Editing an antibody against a DinB family protein

This site on a DinB family protein asks a binder to pair with both positive and negative charges while also covering nonpolar side chains and exposed loop backbone. Any group buried there gives up water and needs a suitable partner in return.

Target sequence: MGRMAQEQHWDGGRSTKGAGGRMDARTFVTYMLGVSHDRLREAVDGVSETDARRVLAGRLTPIIWQVGHLALVDGIYVRRAGGDSPVPARYAELFKQGSGGEQDYPPLPEVWNVFGTTHRALIDRAGGADYQAAVDAPSYKTVGEMLMYSSYHRGYHIGKIMTLRSLLGKAVVR

Starting antibody Fv: VH: QVQLKQSGPGLVQPGGSLSITCTVSGFSLTKYAVHWVRQSPGKGLEWLGVIWSRGLTKYNTPFTSRLSINKDNSKSQVFFKMNSLQSNDTAIYYCARSDVDYTYYFDYWGQGTLVTVSA VL: DIQMTQSPVILSVSPGERVSFSCRASQSIIDGLHWYQQRTNGSPRLLIKYSDLLESGIPSRFSGSGSGTDFTLSINSVESEDIADYYCQQGNNLPLTFGAGTKLELK

The predicted pose of the binder on its target:
Amino acid sequence: MGRMAQEQHWDGGRSTKGAGGRMDARTFVTYMLGVSHDRLREAVDGVSETDARRVLAGRLTPIIWQVGHLALVDGIYVRRAGGDSPVPARYAELFKQGSGGEQDYPPLPEVWNVFGTTHRALIDRAGGADYQAAVDAPSYKTVGEMLMYSSYHRGYHIGKIMTLRSLLGKAVVR
Amino acid sequence: QVQLKQSGPGLVQPGGSLSITCTVSGFSLTKYAVHWVRQSPGKGLEWLGVIWSRGLTKYNTPFTSRLSINKDNSKSQVFFKMNSLQSNDTAIYYCARSDVDYTYYFDYWGQGTLVTVSA
Amino acid sequence: DIQMTQSPVILSVSPGERVSFSCRASQSIIDGLHWYQQRTNGSPRLLIKYSDLLESGIPSRFSGSGSGTDFTLSINSVESEDIADYYCQQGNNLPLTFGAGTKLELK
Repeated sequence: MGRMAQEQHWDGGRSTKGAGGRMDARTFVTYMLGVSHDRLREAVDGVSETDARRVLAGRLTPIIWQVGHLALVDGIYVRRAGGDSPVPARYAELFKQGSGGEQDYPPLPEVWNVFGTTHRALIDRAGGADYQAAVDAPSYKTVGEMLMYSSYHRGYHIGKIMTLRSLLGKAVVR
Repeated sequence: QVQLKQSGPGLVQPGGSLSITCTVSGFSLTKYAVHWVRQSPGKGLEWLGVIWSRGLTKYNTPFTSRLSINKDNSKSQVFFKMNSLQSNDTAIYYCARSDVDYTYYFDYWGQGTLVTVSA
Repeated sequence: DIQMTQSPVILSVSPGERVSFSCRASQSIIDGLHWYQQRTNGSPRLLIKYSDLLESGIPSRFSGSGSGTDFTLSINSVESEDIADYYCQQGNNLPLTFGAGTKLELK
């Protein structure tokens, strides 16, 4: 279960004066990235290497792919927001849309570490990027829209991971 | 089969303009990016810019003021235009294909267009 | 901008010999290093992507290794059709940058 900070923690950018002010886009993006990171950590907690690689129902993309895909796409977000992506370039072959299935995947802890490093880079860009800069993508036209979209993208794949865990009989209880 | 075919060679006077058309086949310009790279004895291979699948462009900093890349997806053509050429712009100019979002390597290249800048 | 440094400038070898090409990046590019072959009057041809992944259709005598800043292209038994210039390229950061090349020639 996600939990917002208590209301007295909003300092409105000033940020404590003016009774908390308005939530701005940077604060919203940073909060949603934090929440989705925590949900992903819970979703992968305790997943064995064997379970992470299972292709269920003969075609469902495995848990390891979902995590690696999130790292790959978050790395793209980092570059588009003006940062340096820490994601190995070969992730594009392993984890691009359409690439799932049985593959020689890196160990899950390694992929998780890449996601974590990329998440920290993305948090930095949420604070420092030019939200008005243009982006060439179907679902968003600016860096700001992209950064808001990123938490939706994470939620989509977290939902898939939770479903896969349920099918394996290892659902996360919260 | 993937191909990139470039329009023919150019002889350009100092201060003149260069236009090259890159016609692609075997893939869609709505799904791939096209880059421009030139090769000269003085600077070797030098990246000039890119046009991404939805039409956004980015240019290498020294060329920002004089380079324009455009495309027509329905004709499968990418248009390269550079103004104010000088002798050190003499080079072979290539168009090359890359993925749009994941990584930048060039799996297919045009045949090259020799451009000579002389009096 | 990331500088790419290739060495040596020229490699002279006999047919059947093993040869190695060196490429160094001025900062870490992890595995974002790609290798190209260019024959006389030809366009560059992609050989290896992601430092060590052989492109489809490239002979298995070609291989690559390295990560971070130091990378190697190898031909385990040089053939006459391998006579060409070889370039490395980083694909991580714009502007994309290339090494100056290494020329492979036969003795």

Numbering is sequential along each chain, and residues without a chain label belong to the target. All structures and outcomes here are computed predictions, not laboratory measurements. Each step edits the incumbent, the best design so far, and is compared with it.

Step 1. Heavy-chain R54K is predicted to be strongly deleterious. In CDR-H2, both residues lie against D136, A137 and P138 and make a backbone hydrogen bond with D136. The unchanged contacts leave the drop unexplained, though arginine's flat guanidinium may cover this loop better than lysine's tip.

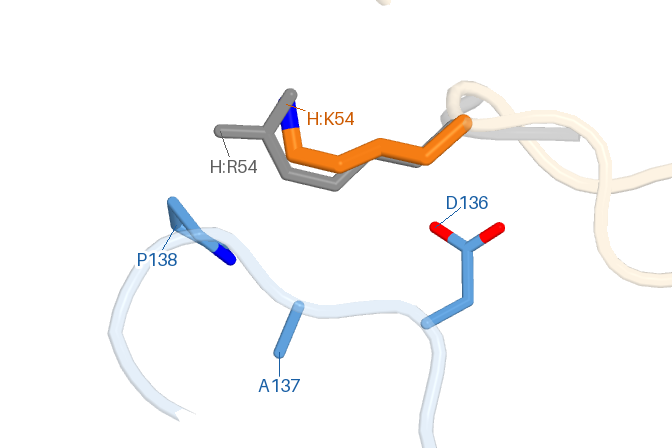
Heavy-chain R54K beside D136, A137 and P138, with the old side chain gray, the new one orange and target residues blue. Only one of the repeated predictions is pictured each time, with dashes for its possible hydrogen bonds; the discussion ignores those that don't recur across predictions.

Step 2. Light-chain L53I ranks about level with the incumbent and is not kept. This CDR-L2 leucine only grazes E93, and isoleucine makes no consistent contact, so the side chain's branching probably matters little.

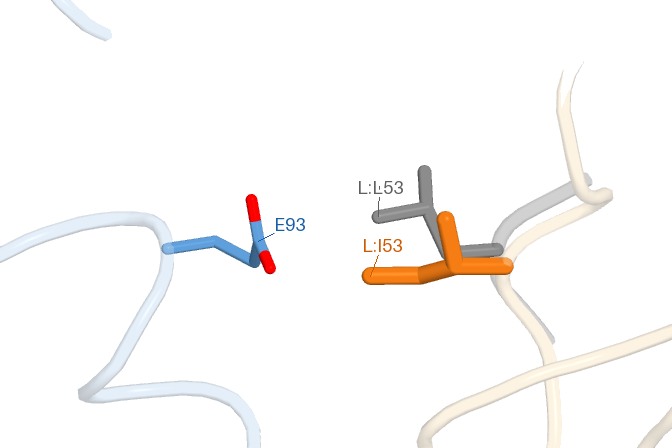
Light-chain L53I near E93.

Step 3. Heavy-chain Y102D ranks far lower. The CDR-H3 tyrosine nestles among L72, I76, A92 and K96, with a backbone hydrogen bond to R79. The variant cannot be placed reliably on the target. A short, charged aspartate is presumably a poor substitute for a ring on this largely nonpolar patch.

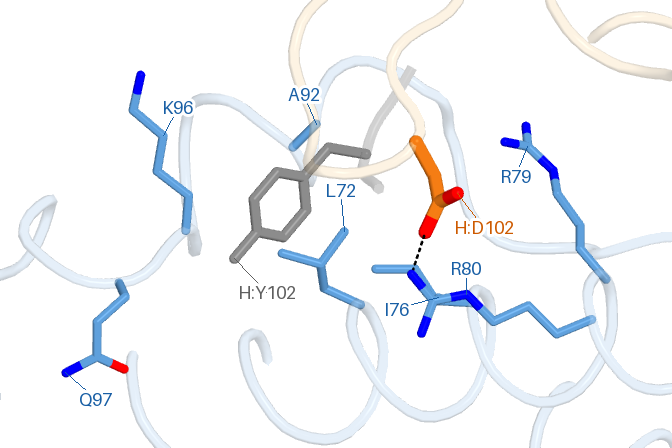
Heavy-chain Y102D with L72, I76, R79, A92 and K96.

Step 4. Heavy-chain L56P is predicted to be highly deleterious. The CDR-H2 leucine covers A134, V135 and D136 and makes a backbone hydrogen bond with D136; the variant's placement is uncertain. Proline lacks an amide hydrogen and restricts the backbone, so it could disturb both bond and packing.

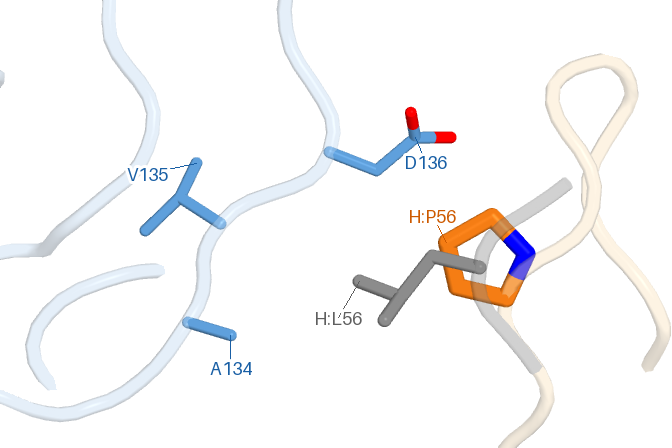
Heavy-chain L56P beside A134, V135 and D136.

Step 5. Light-chain D31N + light-chain Y50H ranks much lower, with no dependable binding geometry. In the incumbent, D31 of CDR-L1 rests on P88, A89 and R90, hydrogen-bonds to the A89 and R90 backbone, and forms a salt bridge with R90. Y50 of CDR-L2 lies against A89, R90 and E93, hydrogen-bonding to the latter two. Asparagine removes the bridging charge, but this pair alone cannot assign blame.

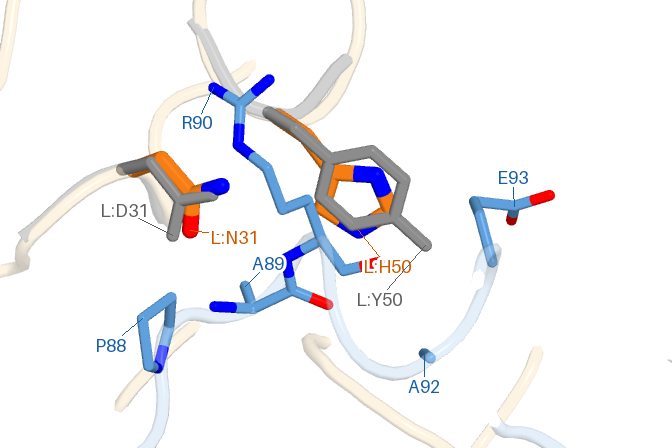
Light-chain D31N + Y50H laid onto the earlier pose, with P88, A89, R90 and E93.

Step 6. Heavy-chain T103S + light-chain Y50D is predicted to be neutral, so the incumbent stays. Light-chain D50 keeps the A89 and R90 contacts but loses those with E93. In CDR-H3, heavy-chain S103 settles against A89, where threonine only brushed A89 and A92, and heavy-chain Y104 now meets R79. These gains may offset the loss, or the E93 contacts may matter little.

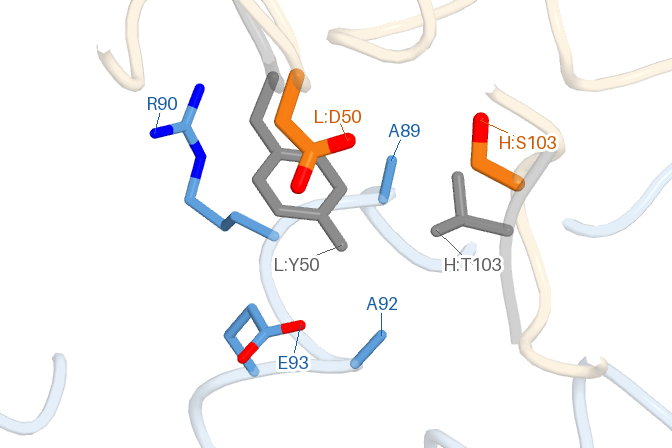
Heavy-chain T103S + light-chain Y50D with A89, R90, A92 and E93.

Step 7. Heavy-chain G55M + light-chain N93G ranks far below the incumbent. The methionine retains glycine's backbone hydrogen bond with D136, while the CDR-L3 edit removes a hydrogen bond to D84. That loss could be responsible, as could strain from replacing a flexible glycine in CDR-H2.

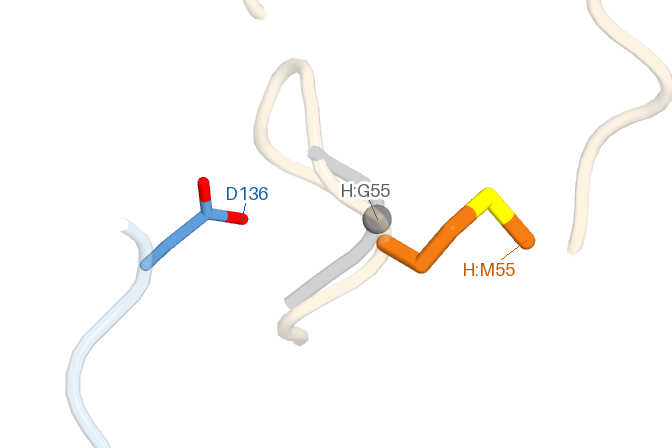
Heavy-chain G55M beside D136.

Step 8. For heavy-chain D101F + heavy-chain Y102G, the prediction is strongly deleterious. These CDR-H3 edits remove both the carboxylate that pairs with R80 and the ring that covers L72 and I76, and no trustworthy complex emerges. Step 3 suggests that losing the ring could suffice, leaving phenylalanine's effect unknown.

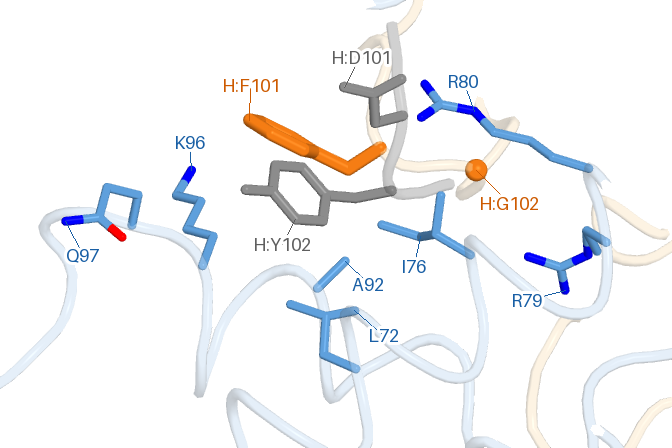
Heavy-chain D101F + Y102G with L72, I76, R80, A92 and K96.

Step 9. Light-chain G32I ranks far lower. This CDR-L1 glycine just reaches A89, and the isoleucine variant has no reliable placement. A bulky, branched side chain may not fit so close to the target and to light-chain D31.

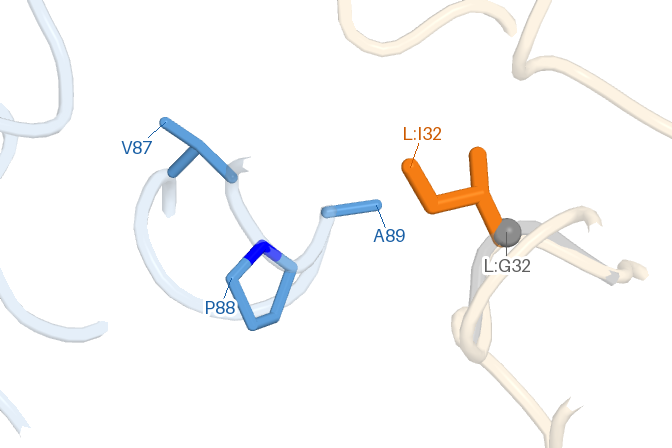
Light-chain G32I laid onto the earlier pose, with V87, P88 and A89.

Step 10. Light-chain K49H comes out neutral in the prediction and is not adopted. The framework lysine's salt bridge with E93 gives way to a glancing contact from the mostly uncharged histidine. Light-chain Y50 also loses its hydrogen bond to E93 but gains packing on A92. As in step 6, contacts with E93 look negotiable.

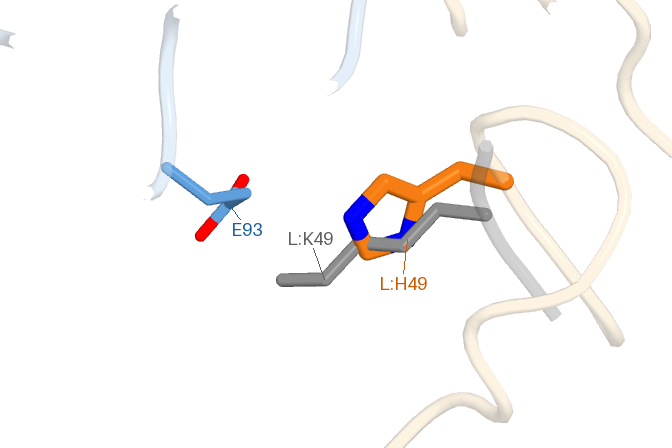
Light-chain K49H near E93.

Step 11. Heavy-chain S53H ranks lower. Either residue makes only marginal contact with D136, but other heavy-chain contacts disappear: W52 with D136, L56 with A134, and the backbone bond between Y102 and R79. The larger ring may nudge CDR-H2 out of position.

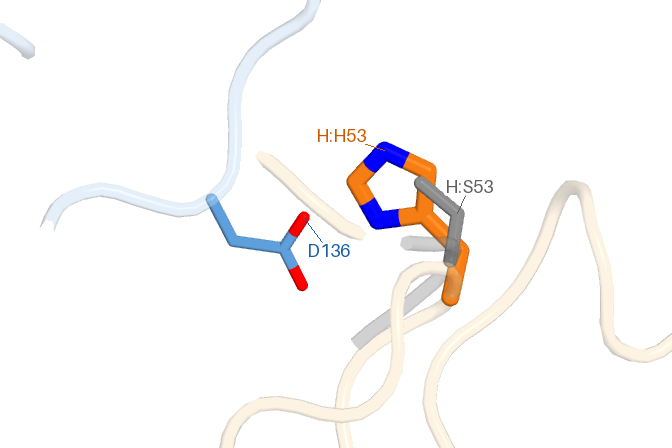
Heavy-chain S53H near D136.

Step 12. Heavy-chain Y102A + light-chain D31M is predicted to be severely deleterious, and the complex is left uncertain. Alanine cannot span the patch around L72 and I76, and methionine cannot reproduce aspartate's bonds to A89 and R90. Either loss might account for the result.

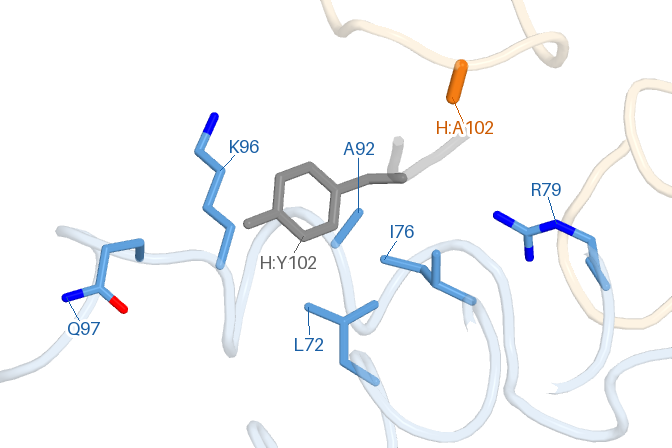
Heavy-chain Y102A laid onto the earlier pose, with L72, I76, A92 and K96.

Step 13. Light-chain Y50H ranks higher, and this design becomes the incumbent. The smaller ring preserves tyrosine's packing on A89, R90 and E93, its backbone hydrogen bond with R90 and its hydrogen bond to E93. Elsewhere, heavy-chain S53 gains a hydrogen bond to D136. The local contacts do not explain the improvement, but it points to light-chain D31N as the likely liability in step 5.

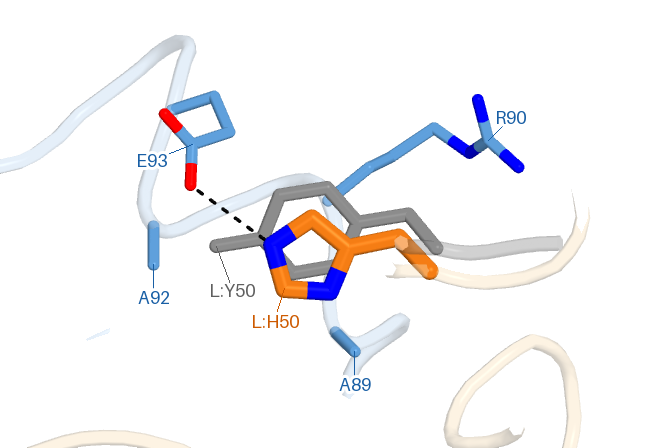
Light-chain Y50H with A89, R90, A92 and E93.

Step 14. Heavy-chain Y102R ranks far beneath the new incumbent. Tyrosine's seat among L72, I76, A92 and K96 gives way to an uncertain arrangement. Arginine is large but flexible and positive, probably a poor match for nonpolar surface bordered by basic residues.

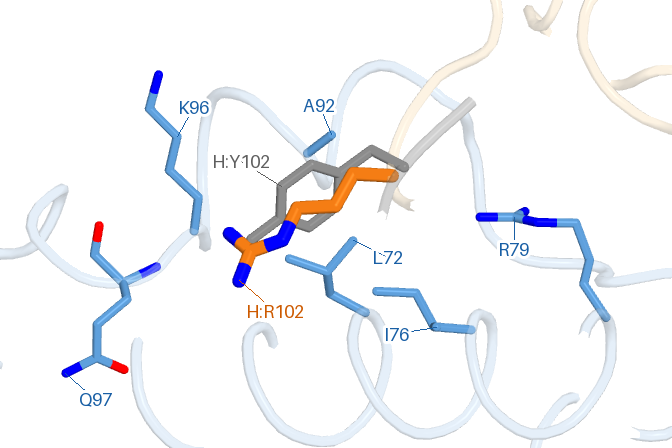
Heavy-chain Y102R with L72, I76, R79, A92 and K96.

Step 15. Heavy-chain D101L + light-chain N92K is predicted to be beneficial, and both edits are carried forward. Leucine gives up the salt bridge with R80 but keeps the backbone hydrogen bond this position now makes with R79. In CDR-L3, asparagine only skimmed R79, whereas the longer, positive lysine forms a salt bridge with D84 and hydrogen-bonds to the S85 backbone. Heavy-chain Y104 also gains a hydrogen bond to R79. The lysine's contacts are a plausible cause, but neither edit is tested alone.

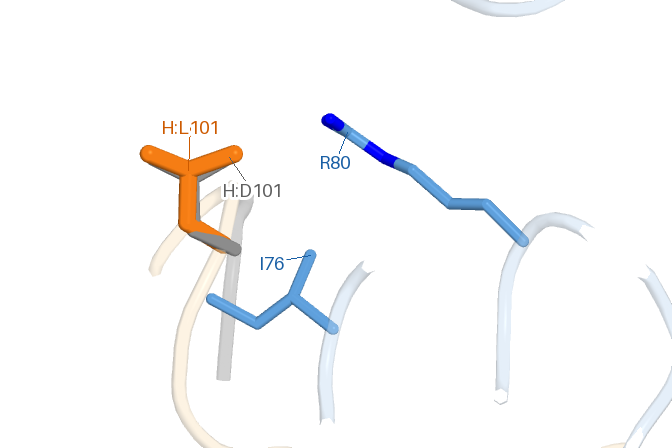
Heavy-chain D101L near I76 and R80.

Step 16. Light-chain G32A ranks higher and joins the incumbent. Alanine, like glycine, touches A89 only lightly. Heavy-chain Y102 gains a hydrogen bond to the Q97 backbone, while heavy-chain Y104 loses its bond to R79. A methyl group may steady CDR-L1 or fill a gap too small for isoleucine, though the contacts do not settle this.

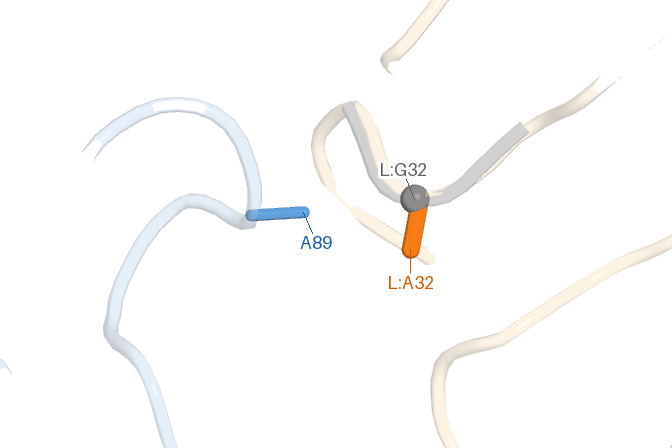
Light-chain G32A beside A89.

Step 17. Light-chain D31S is predicted to be strongly deleterious, with no reliable pose for the variant. Serine is shorter and uncharged, so it cannot form the R90 salt bridge and may miss the A89 and R90 backbone. This lone edit supports the inference that the carboxylate is important.

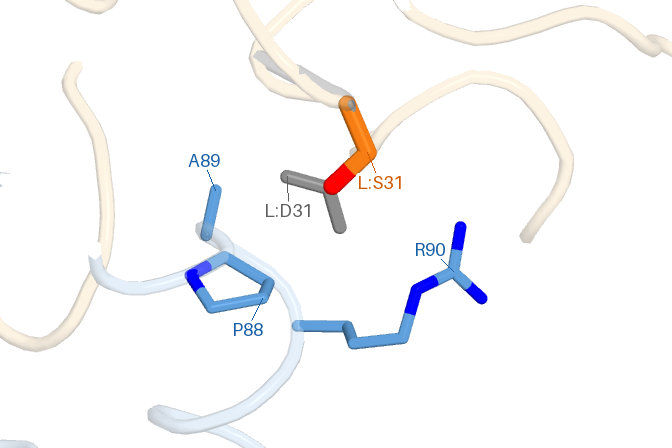
Light-chain D31S laid onto the earlier pose, with P88, A89 and R90.

The best design is the incumbent from step 16, carrying heavy-chain D101L and light-chain G32A + Y50H + N92K. It ranks far higher than the start and has a confidently predicted interface, in which heavy-chain L101 also rests against I76.

Final sequence: VH: QVQLKQSGPGLVQPGGSLSITCTVSGFSLTKYAVHWVRQSPGKGLEWLGVIWSRGLTKYNTPFTSRLSINKDNSKSQVFFKMNSLQSNDTAIYYCARSDVLYTYYFDYWGQGTLVTVSA VL: DIQMTQSPVILSVSPGERVSFSCRASQSIIDALHWYQQRTNGSPRLLIKHSDLLESGIPSRFSGSGSGTDFTLSINSVESEDIADYYCQQGKNLPLTFGAGTKLELK

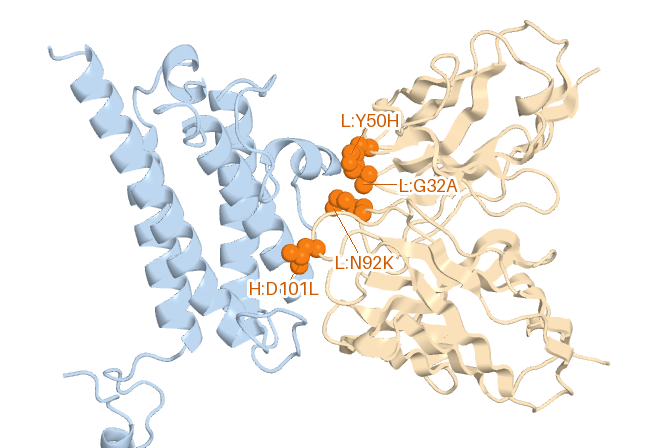
The final complex, with the target pale blue, the binder pale orange and side chains that differ from the start as orange spheres.

For this target, the predictions favor three anchors. Heavy-chain Y102 supplies an aromatic ring over L72, I76, A92 and K96. Light-chain D31 presents a carboxylate to R90 and the adjoining backbone. CDR-H2 follows the loop around D136, with arginine at heavy-chain 54, leucine at 56 and a small serine at 53.

Around these anchors, the predictions favor alanine at light-chain 32, histidine at light-chain 50, and the combination of leucine at heavy-chain 101 with a lysine at light-chain 92 that reaches D84. The salt bridges to R80 and E93 appear expendable. They disfavor small or charged replacements for heavy-chain Y102, removing the charge of light-chain D31, bulk at light-chain 32 or heavy-chain 53, proline at heavy-chain 56, and even the seemingly conservative lysine at heavy-chain 54.